# Designing a minibinder for a cyanovirin-N domain-containing protein

The target is a cyanovirin-N domain-containing protein from Cyanophyceae.

Target sequence: MGQAVTGASINVDRCSIRRASERSVNFTYYLGQMKINAQAHCWDNTWTSFHDGVTHSPRSTATQNMLNFVCDGNPGNTGANDTAFVFAPPSNVRTYPNGPILCTVRSRQTINLYGNQGNWFYTDVCGGMGMIHSSQIRF

Starting binder: MSELEFLKEVEIWVEYIAEIPAELMLDALEEYLEKEKNLSPEMKEALKEMIELNKEYIKEYKKLGKDNLSKEYIEKMKERFRKVIEKYKNR

Folding the sequences together gives this model.
Amino acid sequence: MGQAVTGASINVDRCSIRRASERSVNFTYYLGQMKINAQAHCWDNTWTSFHDGVTHSPRSTATQNMLNFVCDGNPGNTGANDTAFVFAPPSNVRTYPNGPILCTVRSRQTINLYGNQGNWFYTDVCGGMGMIHSSQIRF
Amino acid sequence: MSELEFLKEVEIWVEYIAEIPAELMLDALEEYLEKEKNLSPEMKEALKEMIELNKEYIKEYKKLGKDNLSKEYIEKMKERFRKVIEKYKNR
């Protein structure tokens, strides 16, 4: 797995970098051994952690370097399809695994996915980042 | 993972506490306390103190919003974590 050092303690997983839209890029980075799945908002110079939906602005050179690296593009990391189908609504989307309901998907539809932690997949179908269980979706 | 190796990880997380998922840090602290079989009494105490600090931090940023936490508050919180680690290292 390819990684890039963007600061002493931050390592971006180069193989995880996938463009989600014209202005956003999904990626994984490690802070020490802590694995963090996130979406960079390249036009806003921020990123959102998929684990809690919190958007961060860089407060250090290392995190600014991380954003610059992720947003300046990696050749060949285009067109990755991070989608799934909600096949049997209603399907609850939650703020964290087994947590409070953020919204409920009420129609069969394709949703964007932004990585997973175990059986819980990150999605923005509620207008903000939430999590949907793998049992509710088909690829 | 040895106690000292784990604390090196925590020191990294603390340095970036305002830029990481604080709930993920809390989960890591709780998991280490729960699953590590041979923790020293000093390490158990340090973990419990850091877990309470982490819960306090999460509660505060949920109340005020992450962007409304002052630089002074964040630096003070970092210092509190570091003092717990220093106390353990000086045991």

All structures and outcomes here are computed predictions, not laboratory measurements.

1. Is E9N+A28L a predicted improvement or regression in binding over the starting design? An improvement. In the binder's first helix, N9 keeps the hydrogen bond E9 makes to the backbone of target Q33, but leaves G32. In the second helix, L28 reaches target M34, which alanine does not. Binder M1 also meets Q33, while I20 loses target L31. Extra hydrophobic cover for M34 may help, though neither change is tested alone. Both enter the running best.

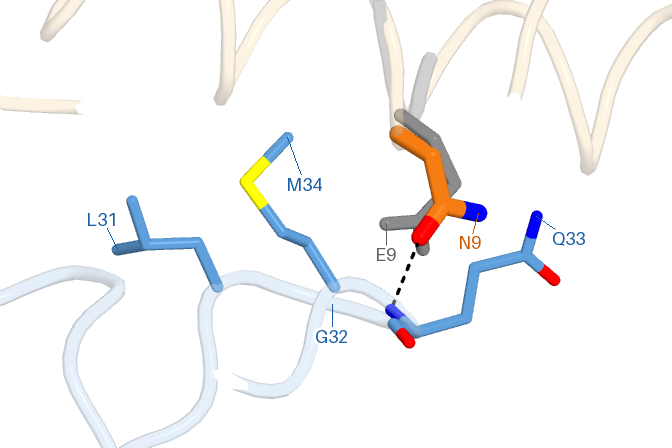
E9N beside target L31, G32, Q33 and M34, with the old side chain gray, the new one orange and target residues blue. Dashes in these pictures mark polar contacts in a single prediction; the text goes by what most predictions agree on, which may be fewer bonds.

2. Where is Y16F predicted to land relative to the running best? On par. In the first helix, phenylalanine keeps tyrosine's contacts with target I10, L31, A62 and T63 and adds S9. The hydroxyl seems dispensable on this largely nonpolar patch. Y16 stays.

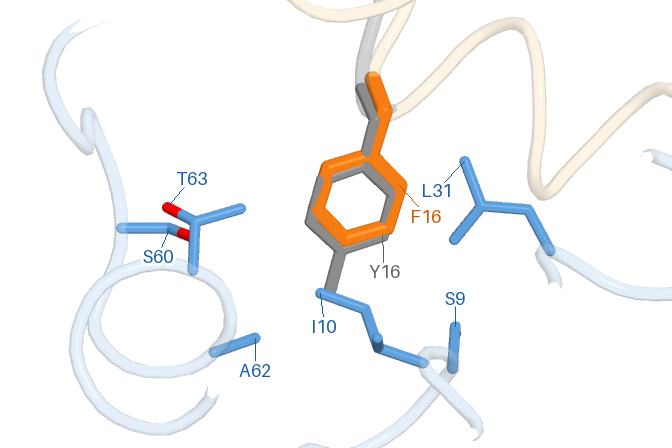
Y16F with target I10, L31, A62 and T63.

3. Is W13M+Y16I expected to harm or help the complex? It is very harmful, leaving no reliable binding arrangement. In the running best, first-helix W13 lies against target L31 and M34 and hydrogen-bonds to the L31 backbone. Methionine cannot donate that bond, and isoleucine lacks Y16's broad ring. Either loss could be responsible.

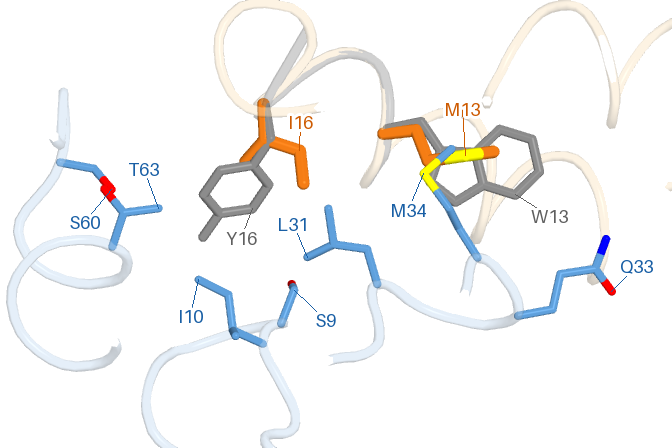
W13M+Y16I laid onto the earlier design's pose, near target I10, L31, M34 and T63.

4. Does M1F+P21L raise, lower or preserve predicted binding? It lowers it. At the binder's N-terminus, F1 touches target Q33 as methionine does. In the loop after the first helix, L21 keeps target H51 but trades I36 for D52. Binder I20 also loses I36, and A18 loses its backbone hydrogen bond to target H56. Proline's rigidity may hold this loop in place, although M1F could contribute.

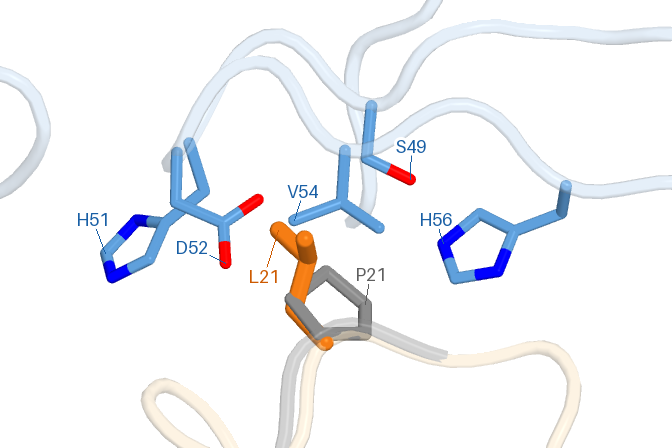
P21L near target H51, D52 and H56, with the old binder laid onto the new pose.

5. Would L53I be a predicted step backward? No, more like standing still. Neither side chain makes lasting target contact from this spot in the third helix, so the interface has little reason to respond. L53 stays.

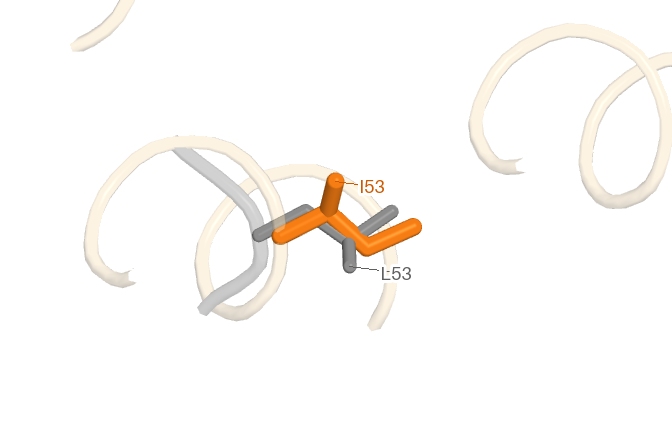
L53I, with no target residue close enough to draw.

6. Predicted gain, loss or no change from Y16N+A18K? A large loss, with no dependable placement on the target. Asparagine removes the ring that covers target I10 and L31. Loop residue A18 rests against target R59, so lysine would bring like charges together. Both are plausible liabilities, and this trial cannot separate them.

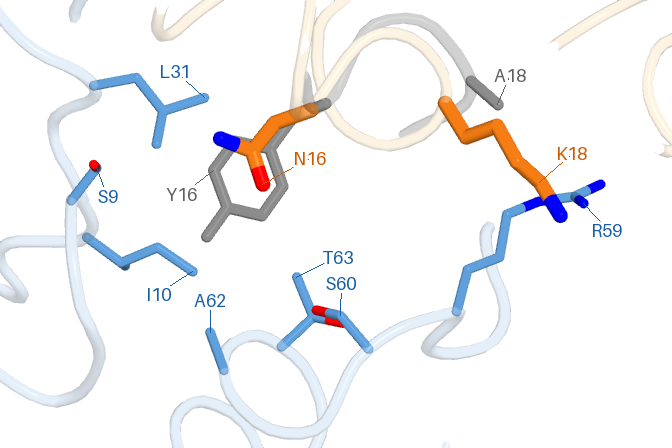
Y16N+A18K laid onto the earlier design's pose, near target I10, L31 and R59.

7. In predicted binding, is P21E+L24N an improvement or a regression? A large regression. E21 leaves target I36 and H51 and sits against D52, pairing negative charges. In the second helix, polar N24 retains target M34 but loses leucine's contact with H51. The binder's A18 bond to H56 and I20 contact with I36 also disappear. Repulsion, a looser loop and poorer hydrophobic packing may all contribute.

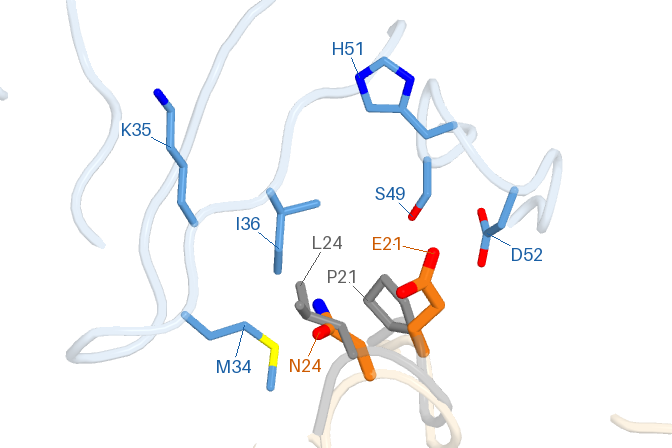
P21E+L24N with target M34, I36, H51 and D52.

8. Where does I20L land in the predictions, relative to the running best? Above it. This loop residue keeps target M34 and exchanges I36 for L31. Leucine branches farther from the backbone than isoleucine, which may suit this hydrophobic surface better. I20L is carried forward.

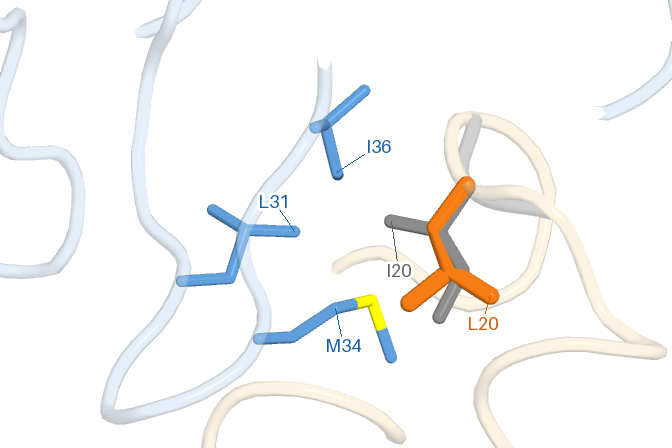
I20L near target L31, M34 and I36, with the old binder laid onto the new pose.

9. Is E23G predicted to be harmful or helpful? Roughly neutral. Early in the second helix, E23 only grazes target H51, and glycine has no lasting contact. Binder A22 gains a backbone hydrogen bond to target D52, while A18 loses its bond to H56, N9 its packing against Q33, and L20 its contact with L31. These shifts may offset one another. E23 stays.

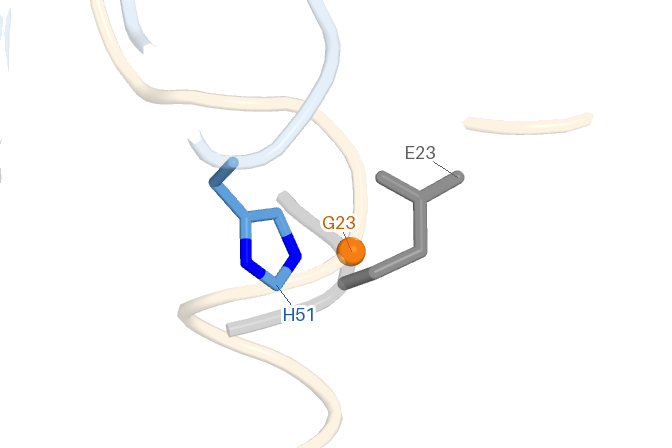
E23G beside target H51.

10. Does E19T raise, lower or preserve modelled binding? It lowers it sharply, and no convincing complex emerges. Loop residue E19 nestles against target W47, R59 and T63, hydrogen-bonding to T63 and the R59 backbone. Threonine is probably too short to reach these partners, and it lacks the carboxylate. As a lone change, it marks E19 as a likely anchor.

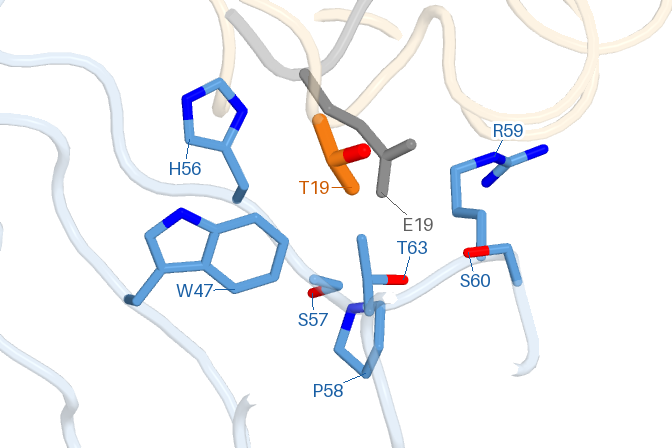
E19T with target W47, R59 and T63.

11. Would I12S+A18R be a step backward? Yes, predicted binding worsens greatly. In the first helix, S12 gains a hydrogen bond to target S9 but gives up isoleucine's packing against S9 and L31. R18 keeps the backbone bond to target H56 while placing positive charge beside R59. Binder N9 also loses its hold on target Q33. Lost packing and repulsion are both candidate causes.

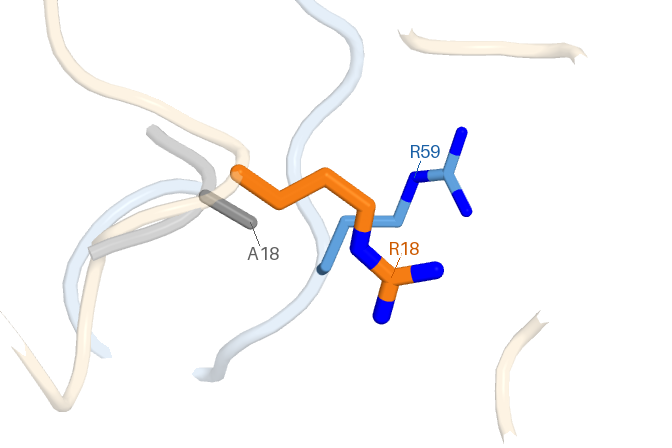
A18R beside target R59.

12. Gain, loss or no change in the prediction for M25I? A loss. In the second helix, M25 lies against target M34, which isoleucine only brushes, and binder L24 loses target H51. Methionine's longer, flexible side chain seems better able to span the gap.

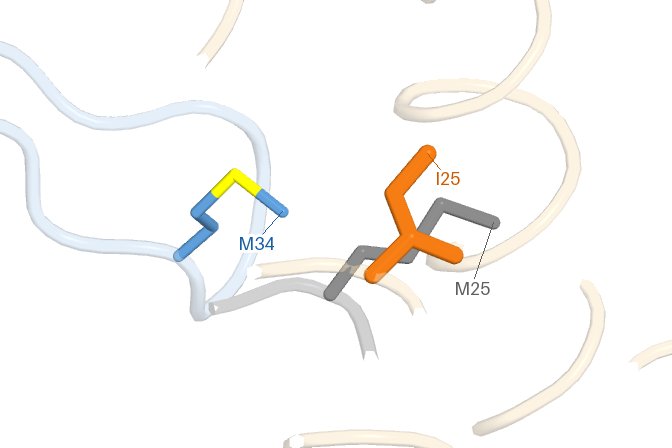
M25I beside target M34.

13. Is Y16N+L28H a predicted improvement or regression in binding? A regression. N16 keeps target L31 but loses S9, I10 and T63. H28 still touches target M34, though with a more polar side chain. Either change could matter. The drop is milder than in trial 6, which hints that A18K adds harm there, but the running best also differs between these trials.

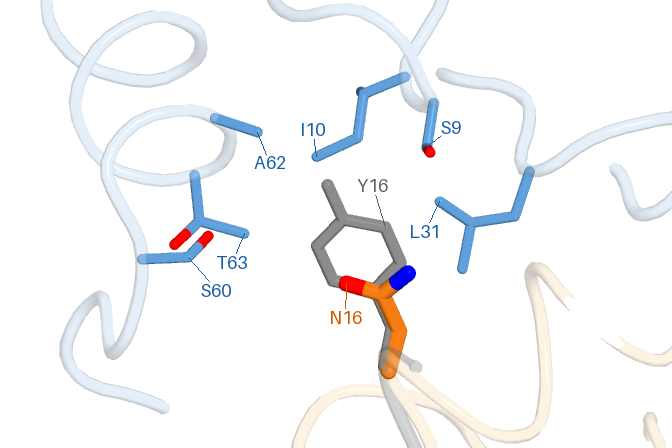
Y16N with target S9, I10, L31 and T63.

14. Where is P21Y expected to land against the running best? Far below it. Tyrosine abandons target I36 and H51 for D52, while binder A18 loses its bond to H56 and L24 loses H51. Every replacement tried for P21 moves from I36 to D52, suggesting that the loop needs proline's compact, rigid ring.

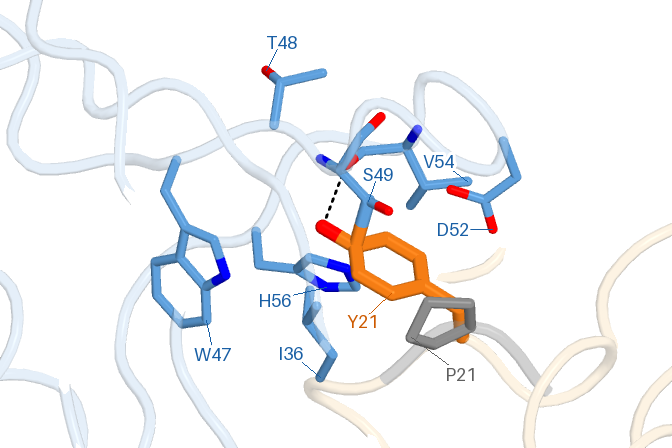
P21Y near target I36, D52 and H56.

15. Is I12L harmful or helpful to the modelled complex? Neither. Leucine touches target S9 and L31 just as isoleucine does, so either hydrophobic shape seems adequate. I12 stays.

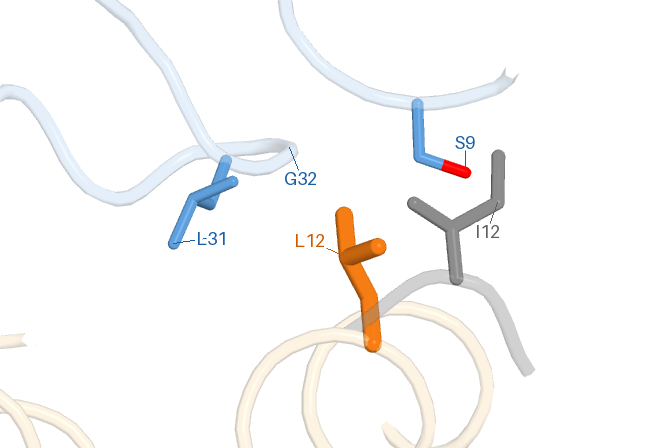
I12L with target S9, L31 and G32.

16. Does A22L raise, lower or preserve predicted binding? It raises it. At the start of the second helix, alanine has no lasting target contact and leucine merely skims target D52, while binder K66 loses target H56. These contacts do not explain the gain. A22L is carried forward.

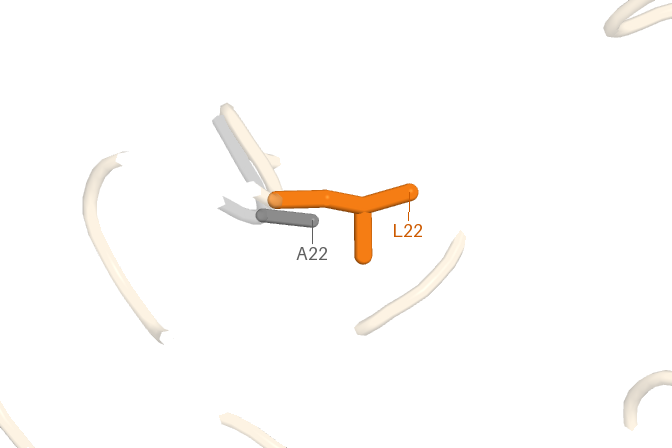
A22L, with no target residue close enough to draw.

The best design overall carries E9N+I20L+A22L+A28L. It ranks far above the start in predicted binding, with a confidently modelled interface.

Final binder: MSELEFLKNVEIWVEYIAELPLELMLDLLEEYLEKEKNLSPEMKEALKEMIELNKEYIKEYKKLGKDNLSKEYIEKMKERFRKVIEKYKNR

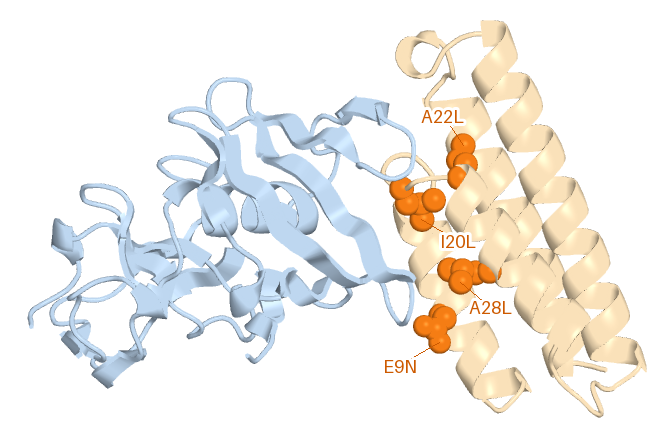
The final complex, with the target pale blue, the binder pale orange and side chains that differ from the start as orange spheres.

The predictions favor hydrophobic cover for target L31 and M34, supplied by binder W13, L20, L24, M25 and L28, with isoleucine or leucine at 12. They favor an aromatic ring at binder position 16, tyrosine or phenylalanine, over target I10, L31, A62 and T63. In the binder's loop, the clearest preferences are glutamate at 19, bonding to target R59 and T63, and proline at 21, against I36 and H51. The best design also has a small A18 beside target R59, N9 bonded to the Q33 backbone, and L22, whose benefit is unexplained.

The predictions argue against threonine at 19, isoleucine at 25 and replacing P21. From paired changes only, they also caution against positive charge near target R59, negative charge near target D52, losing the ring at binder position 13 or 16, and polar side chains at 12, 16, 24 or 28.